# Reading the interface of a minibinder for acylphosphatase

The target is an acylphosphatase from Thermoprotei, a small enzyme that hydrolyses acyl phosphates.

Target sequence: MKRVVIRLYGIVQGVGMRYYVWREARKLGLRGYVRNLDDGSVEVVAEGDEGAIEDLISRVRDEGPGFITDVKVVYEDFKGDFKDFKILH

Starting design, a 67-residue minibinder: MENEFSVAAVDRKTGEVLDYEKVTLRDDLDEVVRRFRERFPGIDFKAFVFDGPFDPKNVVLARFLLR

Structure prediction before any mutation:
Amino acid sequence: MKRVVIRLYGIVQGVGMRYYVWREARKLGLRGYVRNLDDGSVEVVAEGDEGAIEDLISRVRDEGPGFITDVKVVYEDFKGDFKDFKILH
Amino acid sequence: MENEFSVAAVDRKTGEVLDYEKVTLRDDLDEVVRRFRERFPGIDFKAFVFDGPFDPKNVVLARFLLR
């Protein structure tokens, strides 16, 4: 079990990215959230199996909507803070 | 409600919106797209998902992303 903080840059807000991430994270059994940040980026915080986290990242890079120019990924120790995966505003 | 999205079928050749539909987190996106396929048989379209209700500005963005 791991925790990841992912930041997506580019044309990533308003293009259904939060919906896409939410849908894929649930399929992968991940918990956490996705939200739009004020600088135009999208933040994803996910907890779960490390393989599922890596799958999420790959799906976002390969099949995600919009146009991604950069992805920053920071792994952290698992905390167990989340009950589900949510879209935040 | 912030859990509301829209999906639009956009013709790949012309960039025109063929149809759009409201979706929520309870809807099955694959089913919505299948209904579009039934409605527009033989048309090469791409489905785009947008935050909130469908907005005319989405057309411009969809055309940009299509190319």

The target's site comprises loop residues I11, G14, V15, G16, G66, F67 and H89, helix residues M17, R18, Y19, W22 and R23, and strand residues N36 and I87.

Nothing here is measured: all structures and effects on binding are computed predictions. Each mutant is made from, and compared with, the best design so far, called the incumbent. Edits always name binder residues.

## 1. N3E + D55E

Both edits lie in binder loops. N3 grazes target H89, while D55 has no stable target contact. Where does this mutant stand against the starting design?

Result: Ahead in predicted binding, so it becomes the incumbent. E3 forms a salt bridge with target R18, rests against I87 and hydrogen-bonds to H89. Binder D51 gains a backbone-to-backbone hydrogen bond with target G14. E55 makes no stable contact, so the reach and charge of E3 are the likelier cause, though neither edit is tested alone.

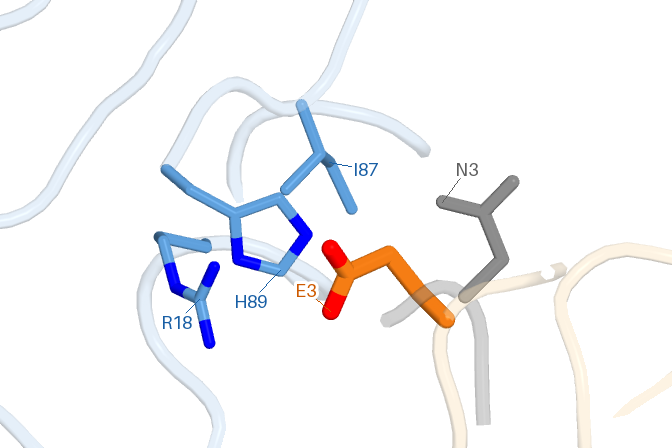
N3E beside target R18, I87 and H89, with the old side chain gray, the new one orange and target residues blue. In every panel, a dashed line is a polar contact in that particular model; the discussion ignores those that don't recur across predictions.

## 2. L29F + F50V

L29, in the binder's first helix, lies against target Y19 and R23. F50, in its third strand, skims target G14, V15 and G16. How does predicted affinity change?

Result: It falls, and the mutant cannot be placed reliably on the target. Phenylalanine may crowd position 29, or valine may leave a gap at 50.

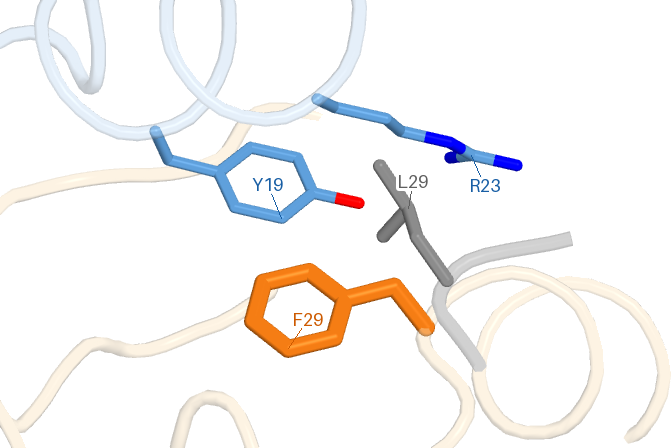
L29F with target Y19 and R23.

## 3. F50E + L65G

Binder F50 brushes the target's G14–G16 loop, and L65, in the binder's second helix, meets target G66. What do these edits do to complex formation?

Result: It is predicted to be strongly disfavoured, with no dependable bound structure. Both edits remove hydrophobic bulk, and glycine tends to loosen helices, so either could unsettle the binding surface.

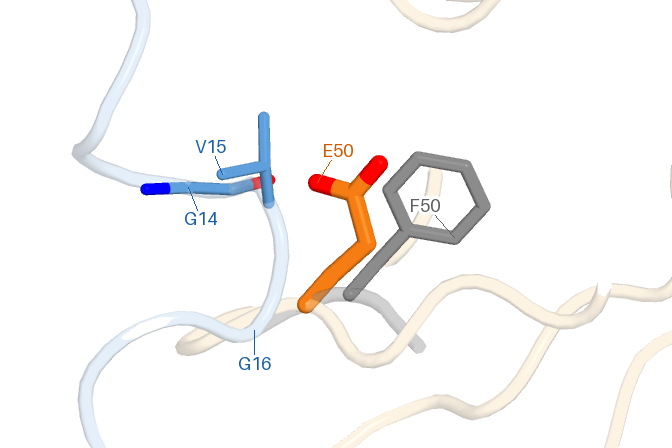
F50E beside target G14, V15 and G16.

## 4. T24V + D51W

Binder loop residue T24 grazes target Y19. D51, in the third strand, sits against target G14, hydrogen-bonds to the G14 and G16 backbone, and forms a salt bridge with R18. Should this mutant bind worse than the incumbent, or not?

Result: Yes, it is predicted to bind far worse, and its placement is uncertain. Tryptophan is bulky and lacks the carboxylate that suits backbone amides and arginine, a plausible cause, although T24V may contribute.

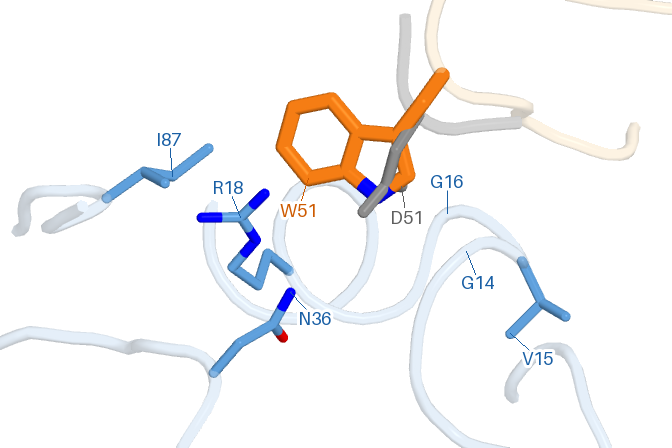
D51W with target G14, V15, G16, R18, N36 and I87.

## 5. F50H

This edit changes only binder F50, which lightly touches the target's G14–G16 loop. Where does the mutant stand relative to the incumbent?

Result: Behind in predicted binding, without a trustworthy pose. Such light contact hardly explains the loss. Perhaps phenylalanine supports the strand carrying binder V49 and D51 better than the more polar histidine does.

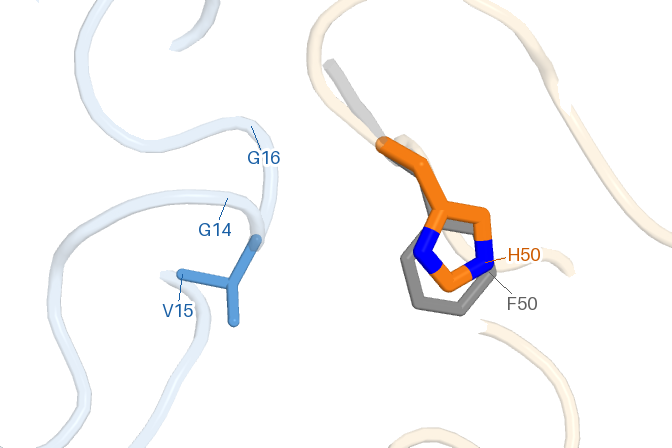
F50H next to target G14, V15 and G16.

## 6. L29Q + D51E

Binder L29 rests on target Y19 and R23, while D51 engages target G14, G16 and R18. What happens to predicted affinity?

Result: It falls sharply, and no clear binding arrangement emerges. Glutamate keeps the charge but may be too long for the loop, while glutamine makes a hydrophobic contact polar. Their shares cannot be separated here.

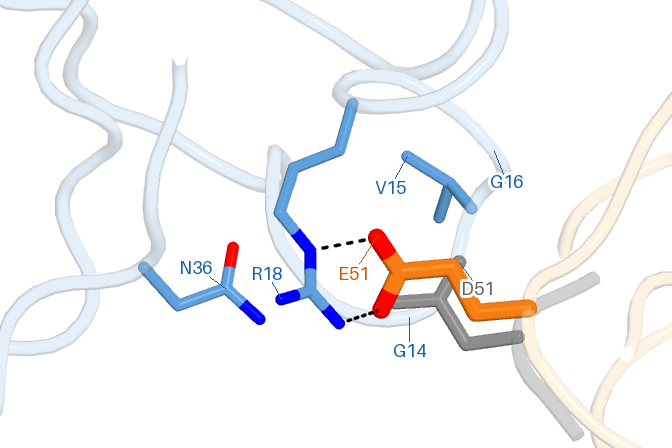
D51E with target G14, V15, G16, R18 and N36.

## 7. E3D + V49L

Binder E3 contacts target R18, I87 and H89. V49, in the third strand, lies against target G16 and Y19 and shares a backbone hydrogen bond with G16. How is complex formation expected to respond?

Result: It is predicted to be disfavoured, and the new contacts cannot be trusted. Aspartate may fall short of its partners, or leucine may fit less neatly than the strand-favouring valine.

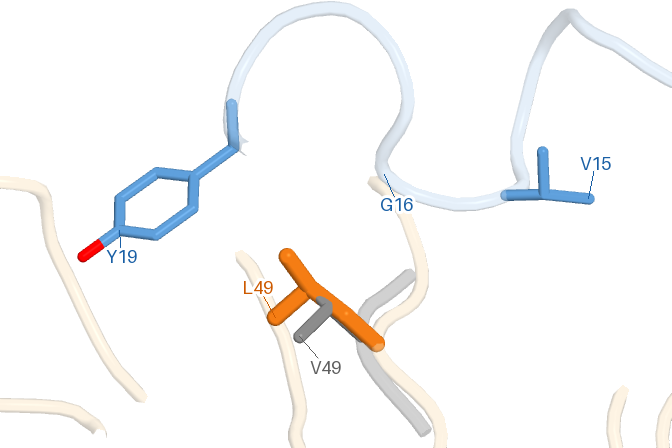
V49L beside target V15, G16 and Y19.

## 8. P41A + V60E

Neither P41, in a binder loop, nor V60, in the second helix, touches the target consistently. Should this mutant bind worse than the incumbent, or not?

Result: No, predicted binding is about the same, and the incumbent stays. Neither new residue makes a stable contact, which probably explains the tolerance.

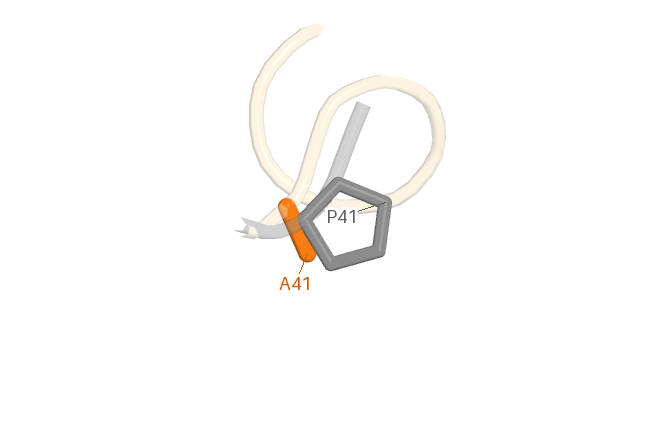
P41A, with no target residue near enough to draw.

## 9. D30W

D30, in the binder's first helix, forms a salt bridge with target R23. Where does a tryptophan here leave the design?

Result: Far behind the incumbent in predicted binding, with no reliable placement. This lone edit suggests that the charge pair matters, though the large ring could also be disruptive in itself.

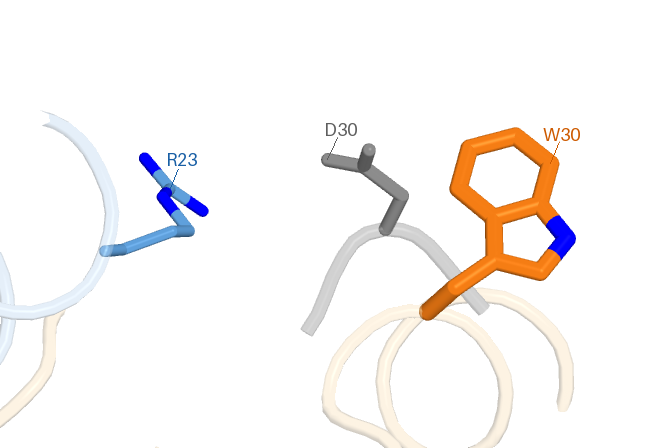
D30W with target R23.

## 10. D51G + L65Y

Binder D51 bonds to target G14, G16 and R18, and L65 leans on target G66. How does predicted affinity respond?

Result: It drops steeply, leaving the bound structure uncertain. Glycine has no side chain to pair with R18 or accept the loop's hydrogen bonds, which is a likely cost. The effect of tyrosine is not isolated.

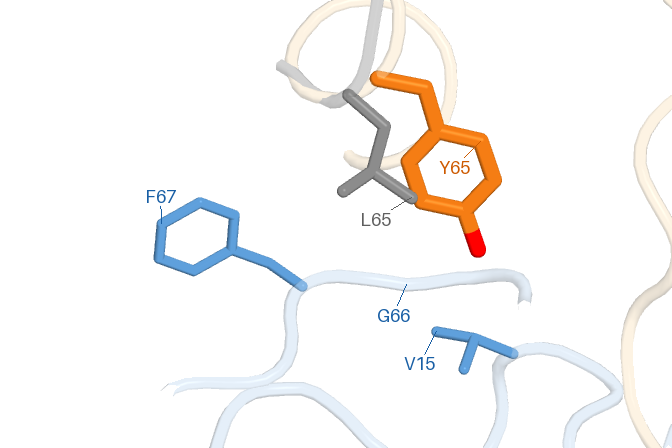
L65Y laid onto the earlier design's pose, with target V15, G66 and F67.

## 11. F50Y + L61F

Binder F50 skims the target's G14–G16 loop, and L61, in the second helix, contacts target V15. What is the outlook for complex formation?

Result: It is predicted to be strongly disfavoured, and no convincing pose appears. Both edits enlarge a side chain, so crowding is possible. Tyrosine also adds a hydroxyl where a nonpolar ring may be preferred.

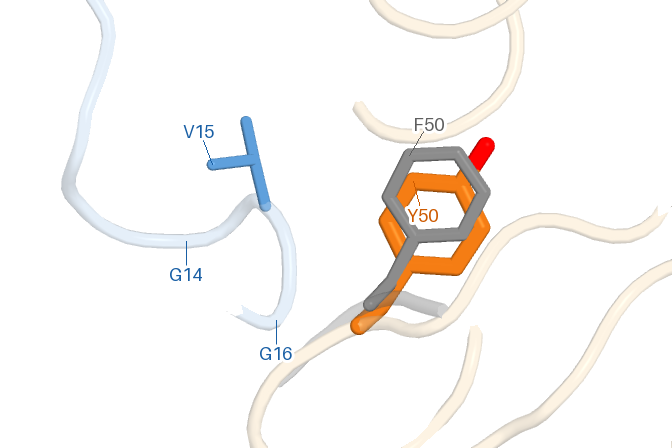
F50Y beside target G14, V15 and G16.

## 12. E3W + D51M

Binder E3 and D51 both form salt bridges with target R18. E3 also meets target I87 and H89, and D51 bonds to target G14 and G16. Should this mutant bind worse than the incumbent, or not?

Result: Yes, far worse by prediction, with no dependable complex. Replacing both of R18's acidic partners with uncharged, hydrophobic residues probably dismantles this polar network.

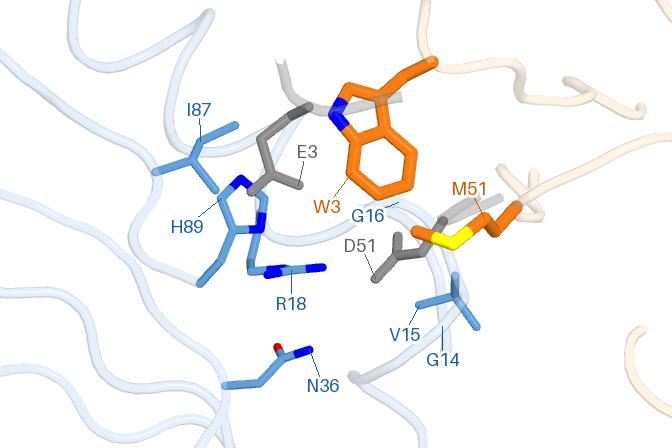
E3W + D51M with target residues including G14, G16, R18, I87 and H89.

## 13. V23L

V23, in the binder's second strand, makes no lasting target contact. Where does this mutant stand relative to the incumbent?

Result: Far ahead in predicted binding, and it becomes the incumbent. Binder L23 now presses against target Y19, while binder E3 loses its packing with target I87. Leucine's extra reach probably extends the hydrophobic cluster that binder F5, L25, L29 and V49 form around the tyrosine.

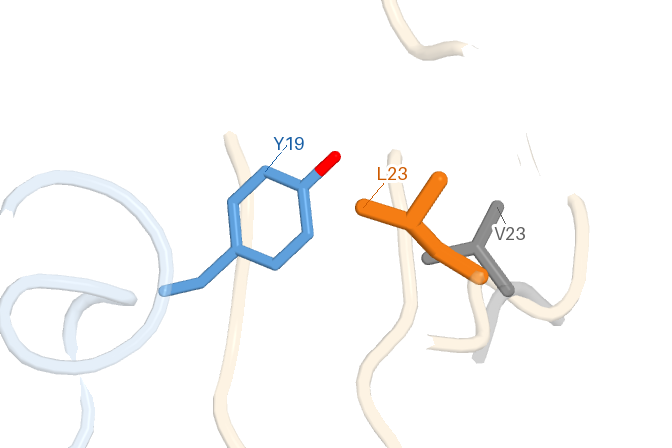
V23L with target Y19.

## 14. L65F

Binder L65 touches only target G66. What change in predicted affinity follows from phenylalanine here?

Result: It holds about steady, so the edit is not kept. F65 reaches target I11, G66 and F67. However, binder V49 loses its hydrogen bond and packing with target G16, and binder L61 leaves target V15. The gains and losses appear to cancel.

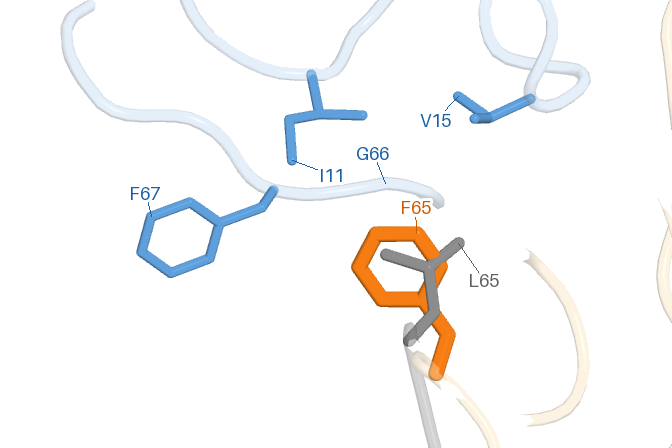
L65F among target I11, V15, G66 and F67.

## 15. M1V + L29Q

M1, at the binder's N-terminus, has no stable target contact, while L29 lies against target Y19 and R23. What do the edits do to complex formation?

Result: It is predicted to be disfavoured. V1 makes no stable contact either. Q29 still meets Y19 but hydrogen-bonds to R23 instead of packing against it. That bond may not repay the cost of bringing a polar amide into the hydrophobic cluster.

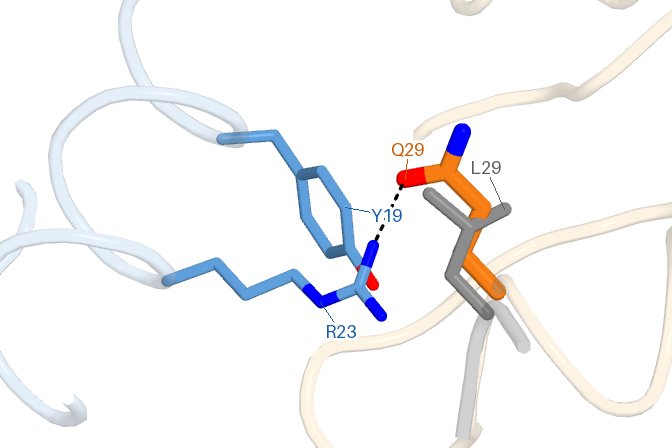
L29Q beside target Y19 and R23.

## 16. L23V + L61I

Binder L23 rests on target Y19, and binder L61 on target V15. Should this mutant bind worse than the incumbent, or not?

Result: Yes, predicted binding is far worse. V23 loses steady contact with Y19, I61 only grazes V15, and binder L29 loses its packing with target R23. Undoing the edit from mutant 13 probably explains much of this, though L61I may add to it.

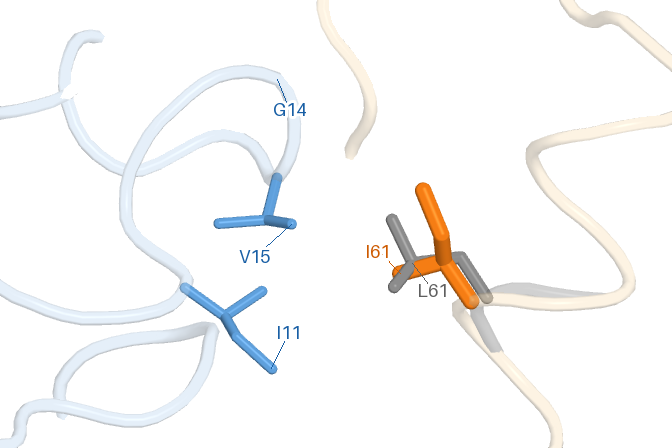
L61I with target I11, G14 and V15.

## 17. L29G

Binder L29 contacts target Y19 and R23. Where does glycine here place the mutant against the incumbent?

Result: Far behind in predicted binding. G29 makes only glancing contact with both residues. The missing side chain probably leaves the Y19 cluster incomplete, and glycine may also weaken the binder's helix.

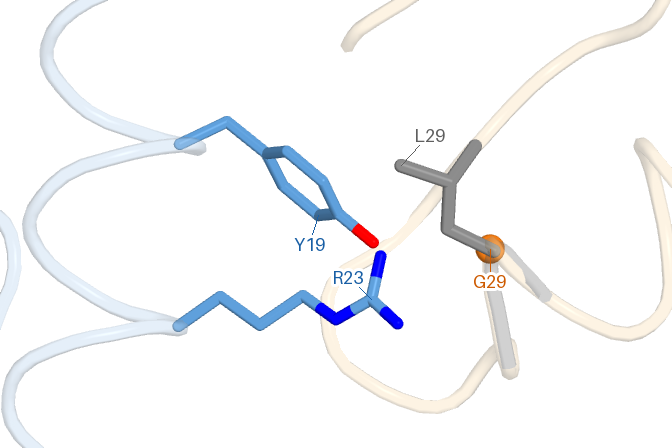
L29G next to target Y19 and R23.

## 18. N58H + L65F

Both positions are in the binder's second helix. N58 has no consistent target contact, and L65 meets target G66. What happens to predicted affinity?

Result: It rises, and this mutant becomes the incumbent. H58 brushes target G14, and F65 contacts target I11, G66 and F67. Binder V49 and L61 lose the same contacts as in mutant 14. Because L65F alone is about neutral, N58H appears to make the difference, at least alongside F65, although its faint contact does not explain why.

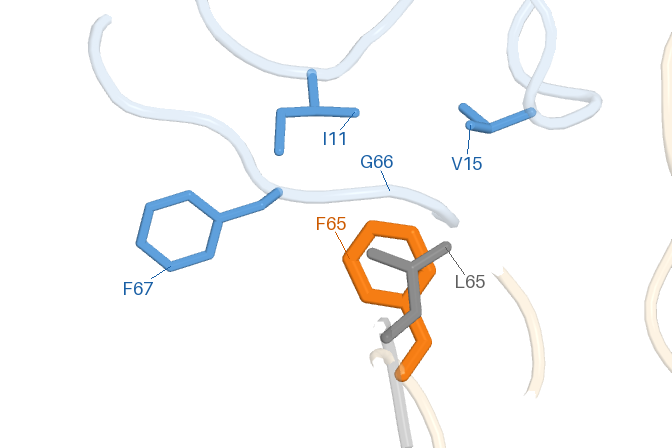
L65F with target I11, V15, G66 and F67.

## 19. D51S + F65L

Binder D51 bonds to the target backbone at G14 and G16 and pairs with R18. Binder F65 covers target I11, G66 and F67. How is complex formation expected to change?

Result: It is predicted to be strongly disfavoured. S51 touches G14 and hydrogen-bonds to R18, but the salt bridge and bonds to the backbone disappear. L65 reaches only G66, while binder V49 and L61 recover their lost contacts. Since leucine and phenylalanine at 65 fare alike in mutant 14, the missing carboxylate is the likelier cause.

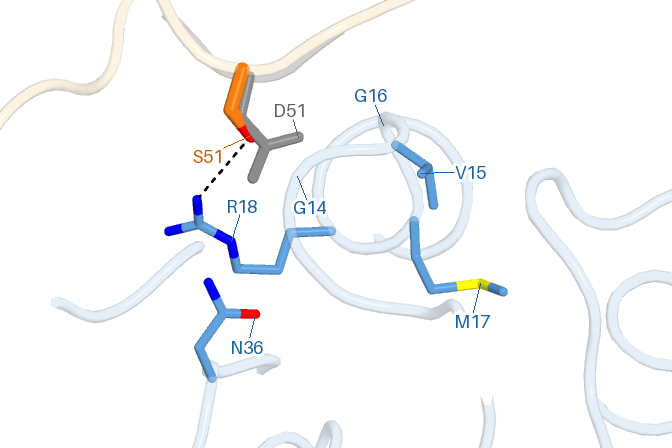
D51S with target G14, V15, G16, M17, R18 and N36.

## The best design and what the predictions favour

Mutant 18 is the best overall. It carries N3E + V23L + D55E + N58H + L65F, has a confidently modelled interface, and is predicted to bind far better than the start.

Final sequence: MEEEFSVAAVDRKTGEVLDYEKLTLRDDLDEVVRRFRERFPGIDFKAFVFDGPFEPKHVVLARFFLR

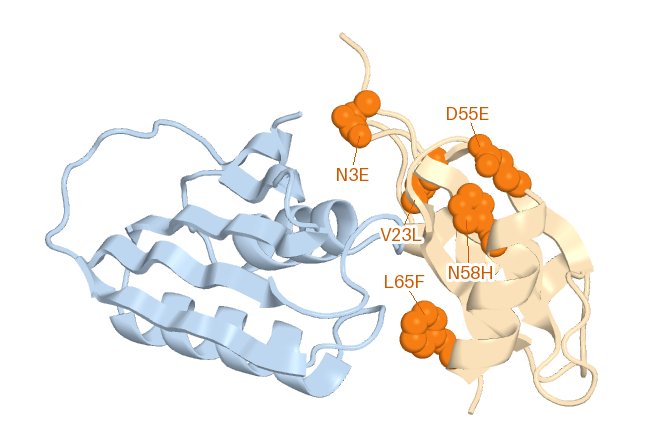
The final complex, with the target pale blue, the binder pale orange and side chains that differ from the start as orange spheres.

The predictions favour a hydrophobic cluster around target Y19, built from binder F5, L23, L25, L29 and V49, with F5 and L25 also meeting target I87 and L25 reaching target W22. Leucine suits position 23, where valine seems too short, and position 29, where mutants carrying glycine, glutamine or phenylalanine all fall behind.

They also favour acidic partners for the target's arginines: binder E3 and D51 for R18, and D30 for R23. D51 additionally bonds to the target's G14–G16 backbone. Every mutant replacing it, even with glutamate, has far weaker predicted binding, although each carries a second edit.

At binder position 65, either leucine or phenylalanine covers target G66, and the best design pairs F65 with H58. Binder F50 is worth keeping despite its light contact, whereas positions 41 and 60 tolerate the edits tried. Above all, the predictions argue against removing or resizing the interface's acidic side chains and against thinning the hydrophobic cover on target Y19.